The target is a YCII-related domain-containing protein from an unclassified Sphingomonas: MRNYFCKYIPPRPDFMDTLTAEEAGLLMDQRAWQSDLFSRNVIVACGPVLDPTGSYGMAIYSIPESHDIAAITVLDPMVQAKIGHYEHFPLLELTACSGSHAAI

The starting binder was a 119-residue nanobody: QVQLVESGGGLVQAGGSLRLSCAASGSISGILSQGWYRQAPGKQRELVATINAVGIIKYADSVKGRFTISRDNAKNTVYLQMNSLKPEDTAVYYCRHLSFTFREFGMYWGQGTQVTVSS

Predicted complex (target, then binder):
Amino acid sequence: MRNYFCKYIPPRPDFMDTLTAEEAGLLMDQRAWQSDLFSRNVIVACGPVLDPTGSYGMAIYSIPESHDIAAITVLDPMVQAKIGHYEHFPLLELTACSGSHAAI
Amino acid sequence: QVQLVESGGGLVQAGGSLRLSCAASGSISGILSQGWYRQAPGKQRELVATINAVGIIKYADSVKGRFTISRDNAKNTVYLQMNSLKPEDTAVYYCRHLSFTFREFGMYWGQGTQVTVSS
């Protein structure tokens, strides 16, 4: 298994402020797609990052070393619609608390 | 489901002030962004002001220095203080919330409140 830090990068820095109805619908589809991957342990953590220079989505993937991370992220509904793109970074190590999921 | 209700609109003379309120009903989790947008007749809806979950605020250039967005998380309410109003500010003002929960993304709009600025 290899872990990847993946960034979904929206098409513009003010994306969330300027969403169209079509883009909002695609974000709903993206969330459903990510939730499915999370339920199958392909995504082990994910969430929006509120960066002042431009917010983005992050996800930690855990996949067999024989698999191509780009072959998975291309299936993102946003990417299928040619809106935004991914950056992928292999993780040297992933350390996480087991059973600790409380967020405030 | 989240429902948004705007209030505080009305008719005001140029140079006057109004305070808009956007009350959210129900339980809101995962608030990503809250904001105000406006639409004048025959125009596209435009951003007026937004505030995100960590308190970063943006304003349209046309309202900078005159309008102030704020929120009261205890009351689930977002405000727009509008000072030095101009006839060009005449529009329907809409409240928008974005939410991101573990399993869902949501975009919610209020039904709008009319602001009319007479010269």

The site combined target helix residues (including M16, D17, A24, L27, M28, R31 and S35), a strand segment (C46 to P48) and loop residues such as L19, L50 and P52. Numbering runs sequentially along each chain, not by an antibody scheme. All structures and binding changes were predicted by computation, and none was confirmed by measurement.

## Variant 1: A53M, R96K

Binder A53, in CDR2, grazed target L50, while R96, in CDR3, hydrogen-bonded to the backbone of target M16. For the A53M/R96K variant, binding was expected to be far weaker than the starting design's. No reliable pose emerged, so contacts could not explain the drop.

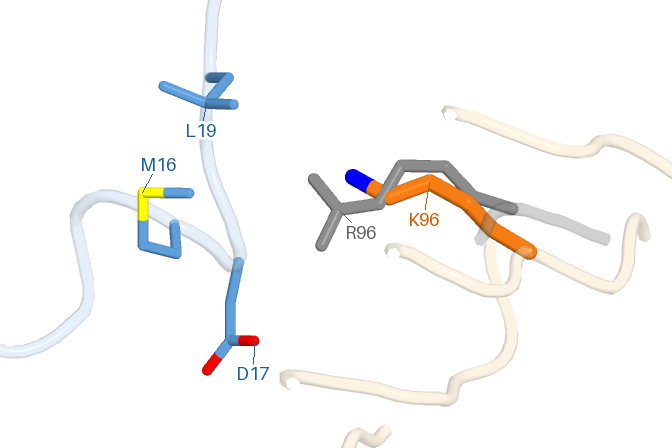
R96K near target M16, D17 and L19, with the old side chain gray, the new one orange and target residues blue. Only one of the repeated predictions is pictured each time, with dashes for its possible hydrogen bonds; only those that persist from model to model count as bonds in the text.

## Variant 2: E104Q

E104, in CDR3, only brushed target R31. With E104Q in place, the binder was predicted to match the starting design. Q104 made no lasting contact and a few contacts shifted elsewhere, suggesting that this charge mattered little. The swap was not kept.

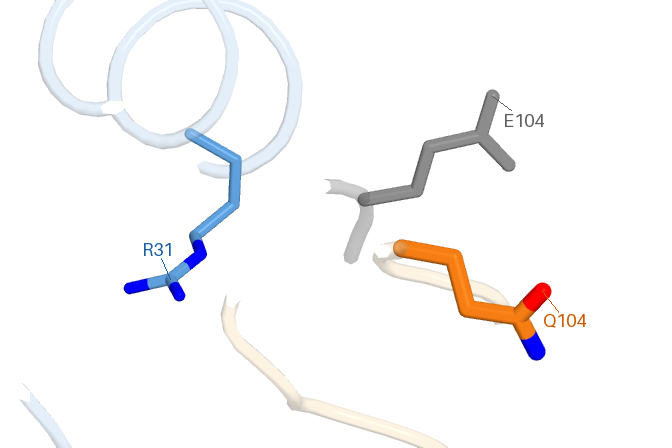
E104Q beside target R31.

## Variant 3: R96W

R96W put a bulky ring where arginine had bonded to the target's M16 backbone. The swap was computed to be highly detrimental to binding relative to the start. The binder could not be placed with confidence; perhaps tryptophan neither fit nor supplied the bond.

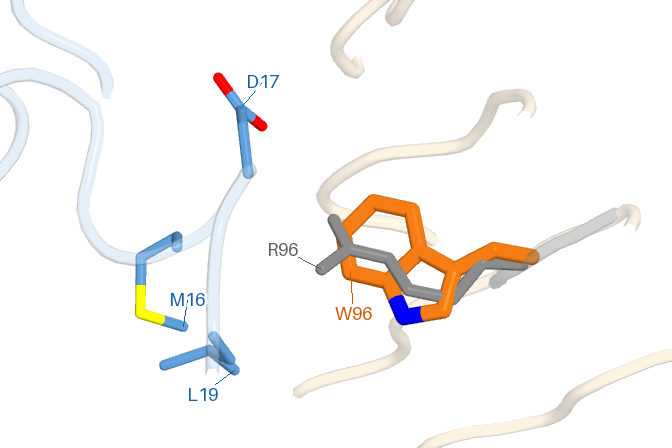
R96W near target M16, D17 and L19.

## Variant 4: F100W

F100, in CDR3, lay against target R31, G47 and P48. For the F100W variant, binding was expected to be stronger than the starting design's, making it the best design so far. W100 kept those partners and added target C46, although binder T50 stopped packing against target D17. The larger ring probably filled the space between helix and strand more fully.

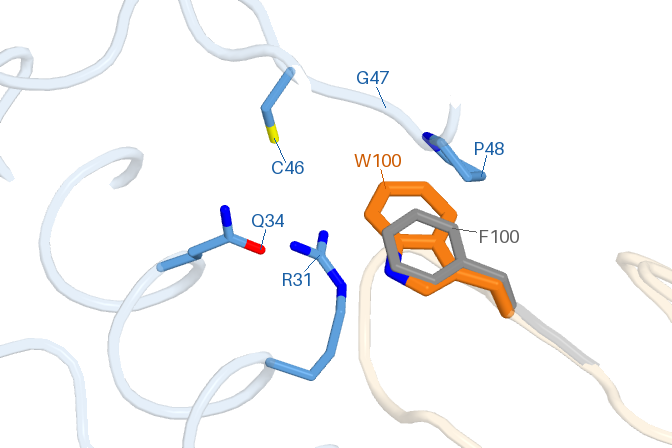
F100W among target R31, Q34, C46, G47 and P48.

## Variant 5: S33Q, N52D, S99T

S33 (CDR1) and N52 (CDR2) lightly touched target D17 and L50, respectively, and S99 (CDR3) had no stable partner. With S33Q, N52D and S99T in place, the binder was predicted to outbind the best design so far, and all three were carried forward. Q33 hydrogen-bonded to D17, D52 rested against L50, and T99 stayed uninvolved, while binder I56 eased away from target P52. Glutamine's longer reach may have helped, but no swap was tested alone.

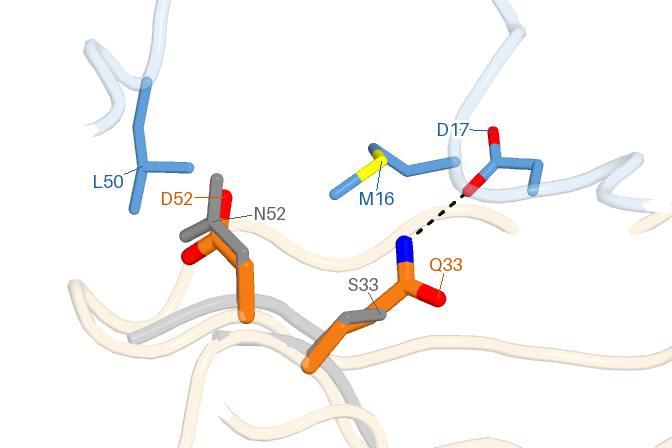
S33Q and N52D with target M16, D17 and L50.

## Variant 6: Q33S, F102P

Binder Q33 bonded to target D17. F102, in CDR3, leaned on target F38 and hydrogen-bonded through its backbone to target R31 and S35. Together, Q33S and F102P were computed to be neutral for binding relative to the best design so far, which stood. The D17 bond and F38 packing disappeared, but both backbone bonds survived. Either the lost contacts were worth little or the swaps offset each other.

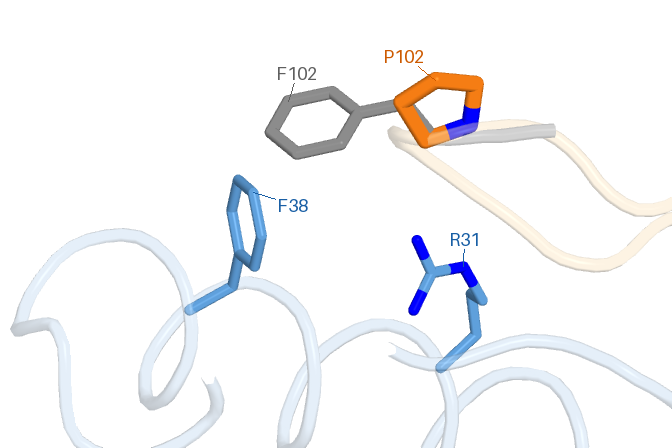
F102P beside target R31 and F38.

## Variant 7: I57T, F102P

I57, in CDR2, had no regular target contact, while F102 engaged target R31, S35 and F38. For the I57T/F102P variant, binding was expected to be on par with the best design so far, and neither swap was kept. T57 found no partner, and P102 again preserved only the backbone bonds. Proline lacks an amide hydrogen, so these presumably used its carbonyl oxygen.

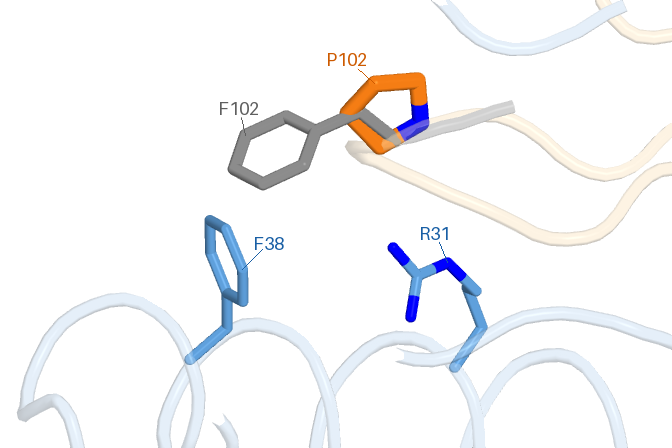
F102P with target R31 and F38.

## Variant 8: R96K

R96K, now on its own, replaced the arginine that bonded to the target's M16 backbone. With it in place, the binder was predicted to underperform the best design so far. K96 retained both the bond and the positive charge, so the contacts did not explain the loss. Arginine's longer, flatter side chain may have offered better bonding geometry.

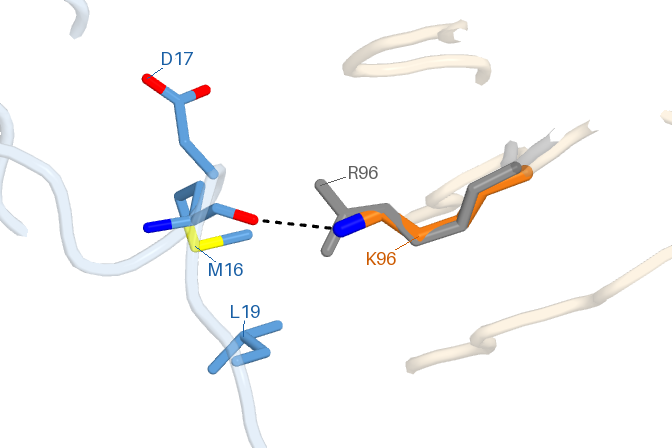
R96K beside target M16, D17 and L19.

## Variant 9: I57T, F102L

Binder I57 lacked a steady partner, and F102 met target R31, S35 and F38. I57T with F102L was modelled as neutral for binding, leaving the best design so far unchanged. T57 remained uninvolved, while L102 reproduced the backbone bonds and the F38 packing. An aromatic ring seemed unnecessary here.

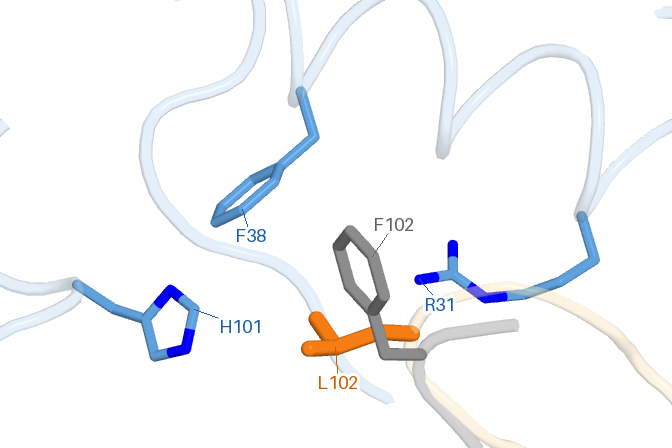
F102L near target R31, F38 and H101.

## Variant 10: L32N, W100L

L32, in CDR1, sat against target P48, and W100 spanned target R31 and C46 to P48. For the L32N/W100L variant, binding was expected to be much weaker than for the best design so far. N32 merely skimmed target M16, L100 reached only R31 and P48, and binder F102 lost its bond to target S35. Thinner nonpolar cover over the strand was a plausible cause, though the swaps could not be separated.

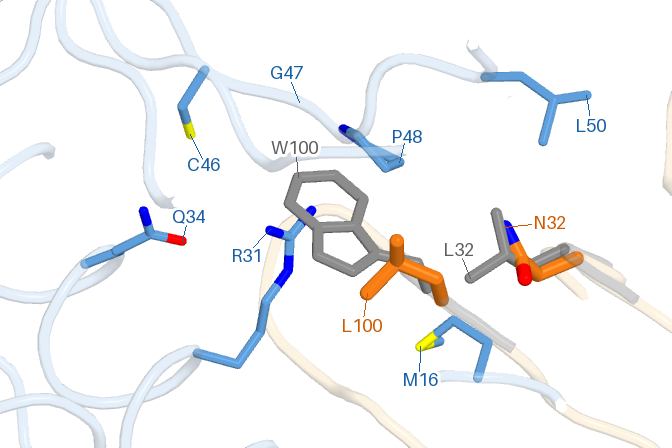
W100L and L32N among target M16, R31, Q34, C46, G47, P48 and L50.

## Variant 11: R96Q, F105Q

R96 bonded to the target's M16 backbone, and F105, also in CDR3, nestled among target M16, L19, A24, L27 and M28. R96Q with F105Q was predicted to be severely detrimental to binding relative to the best design so far. No dependable pose was found. Polar glutamine would suit that greasy patch poorly, but losing R96 might have been enough.

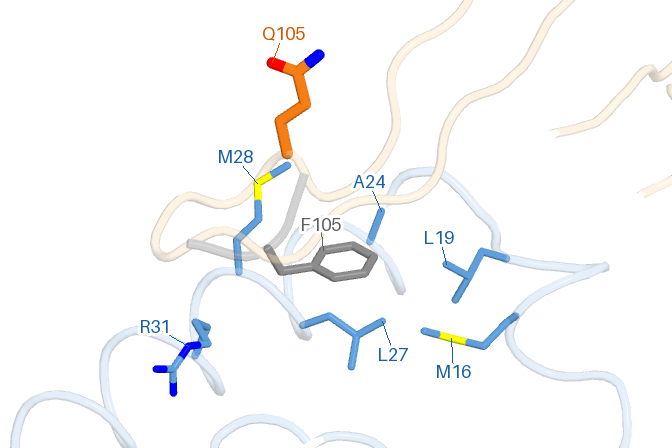
F105Q laid onto the earlier design's pose, with target M16, L19, A24, L27, M28 and R31.

## Variant 12: I56L

I56, in CDR2, by now only grazed target P52. With I56L in place, the modelled binder appeared to match the best design so far, and the swap was dropped. L56 made no persistent contact, consistent with a tolerant position at the rim.

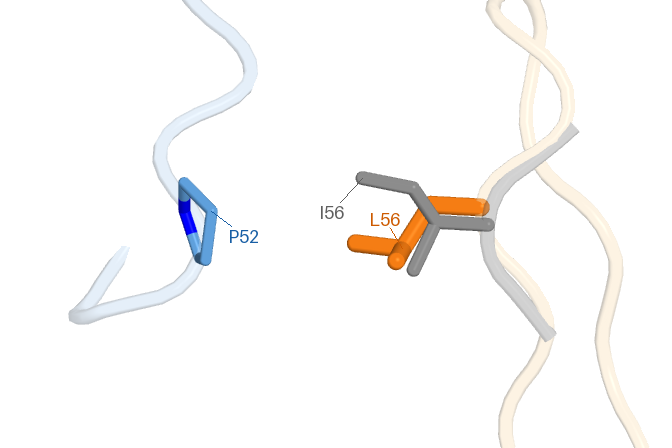
I56L beside target P52.

## Variant 13: W100D, R103Q, F105W

In CDR3, W100 covered target R31 and the strand, R103 brushed R31, and F105 filled the nonpolar patch. W100D, R103Q and F105W together were computed to harm binding greatly relative to the best design so far. D100 formed a salt bridge with R31 but left the strand, W105 lost target M16, and Q103 still only brushed R31. Binder F102 also lost its backbone bond to R31. One new charge pair apparently could not repay these losses.

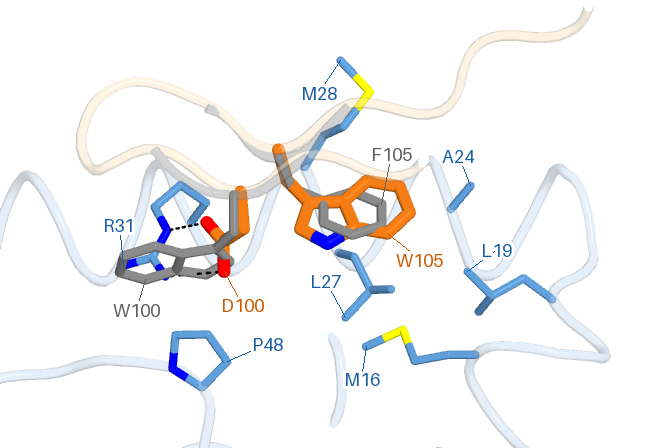
F105W and W100D with target M16, L19, A24, L27, M28, R31 and P48.

## Variant 14: R96Q, E104Y

Binder R96 held the target's M16 backbone, while E104 skimmed target R31. For the R96Q/E104Y variant, binding was expected to fall far below that of the best design so far. Q96 had no stable contact, Y104 remained marginal, and binder V54 came off target L50. Losing arginine was the likelier cause, given variants 3 and 8, although tyrosine may have contributed.

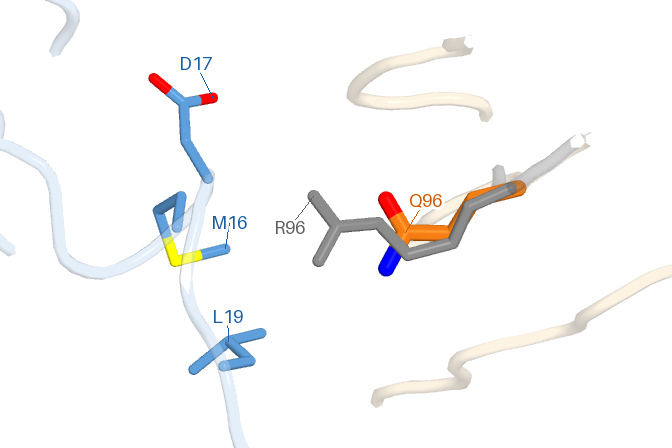
R96Q near target M16, D17 and L19.

## Variant 15: F102P, R103T

Binder F102 contacted target R31, S35 and F38, and its neighbor R103 lightly touched R31. With F102P and R103T in place, the binder was predicted to outbind the best design so far, and both were kept. P102 retained just the backbone bond to R31, while T103 grazed R31 and S35, so the contacts did not explain the gain. Removing a positive charge near R31 may have eased repulsion, or proline may have steadied the loop in this context. Earlier pairings with F102P had been neutral, but R103T was never tested alone.

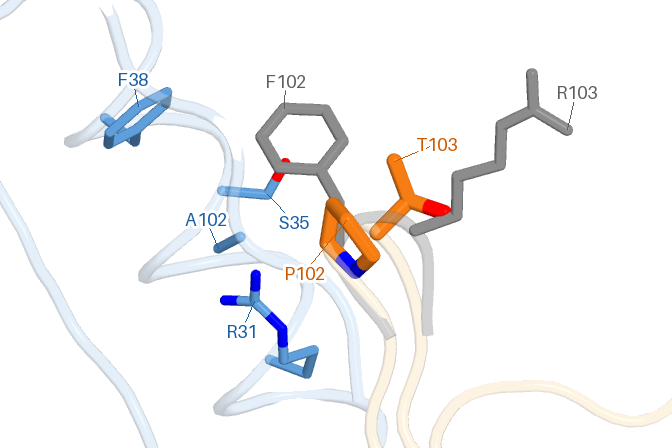
F102P and R103T near target R31, S35, F38 and A102.

## Variant 16: K58E, R96M

K58, in CDR2, formed a salt bridge with target D17, and R96 bonded to the adjacent M16 backbone. K58E with R96M was modelled as very damaging to binding relative to the best design so far. No trustworthy pose resulted. Glutamate would probably repel D17, and methionine's side chain cannot donate the hydrogen bond, so either swap could have been responsible.

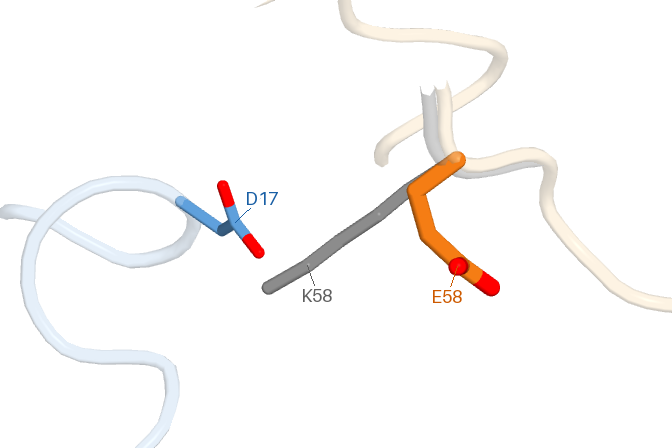
K58E laid onto the earlier design's pose, beside target D17.

## The final design and its lessons

The best design overall was variant 15, carrying S33Q, N52D, S99T, F100W, F102P and R103T. It was predicted to bind far better than the start, through a confidently modelled interface.

Its sequence was: QVQLVESGGGLVQAGGSLRLSCAASGSISGILQQGWYRQAPGKQRELVATIDAVGIIKYADSVKGRFTISRDNAKNTVYLQMNSLKPEDTAVYYCRHLTWTPTEFGMYWGQGTQVTVSS

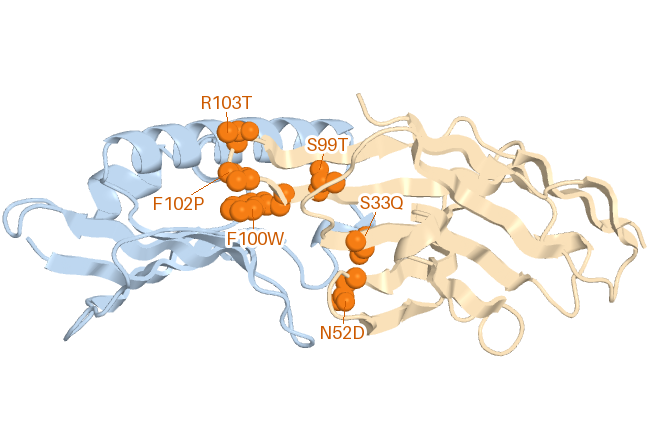
The final complex, with the target pale blue, the binder pale orange and side chains that differ from the start as orange spheres.

Against this target, the predictions favored a CDR3 with arginine at 96 to bond to the target's M16 backbone, and tryptophan at 100 to bridge target R31 and the C46 to P48 strand. The favored designs also kept nonpolar L32 on target P48, F105 in the patch around target L27 and M28, and positive K58 beside target D17, though these three were only changed alongside other swaps. Binder Q33 and Y37 added hydrogen bonds to D17.

Binder position 102 seemed to work through its backbone, accepting phenylalanine, leucine or proline, and did best as proline beside T103. Positions 56, 57 and 104 tolerated mild swaps. The predictions argued against replacing R96, even with lysine, and against combinations that shrank residue 100, put polar side chains on the nonpolar patches, or reversed the charge at 58.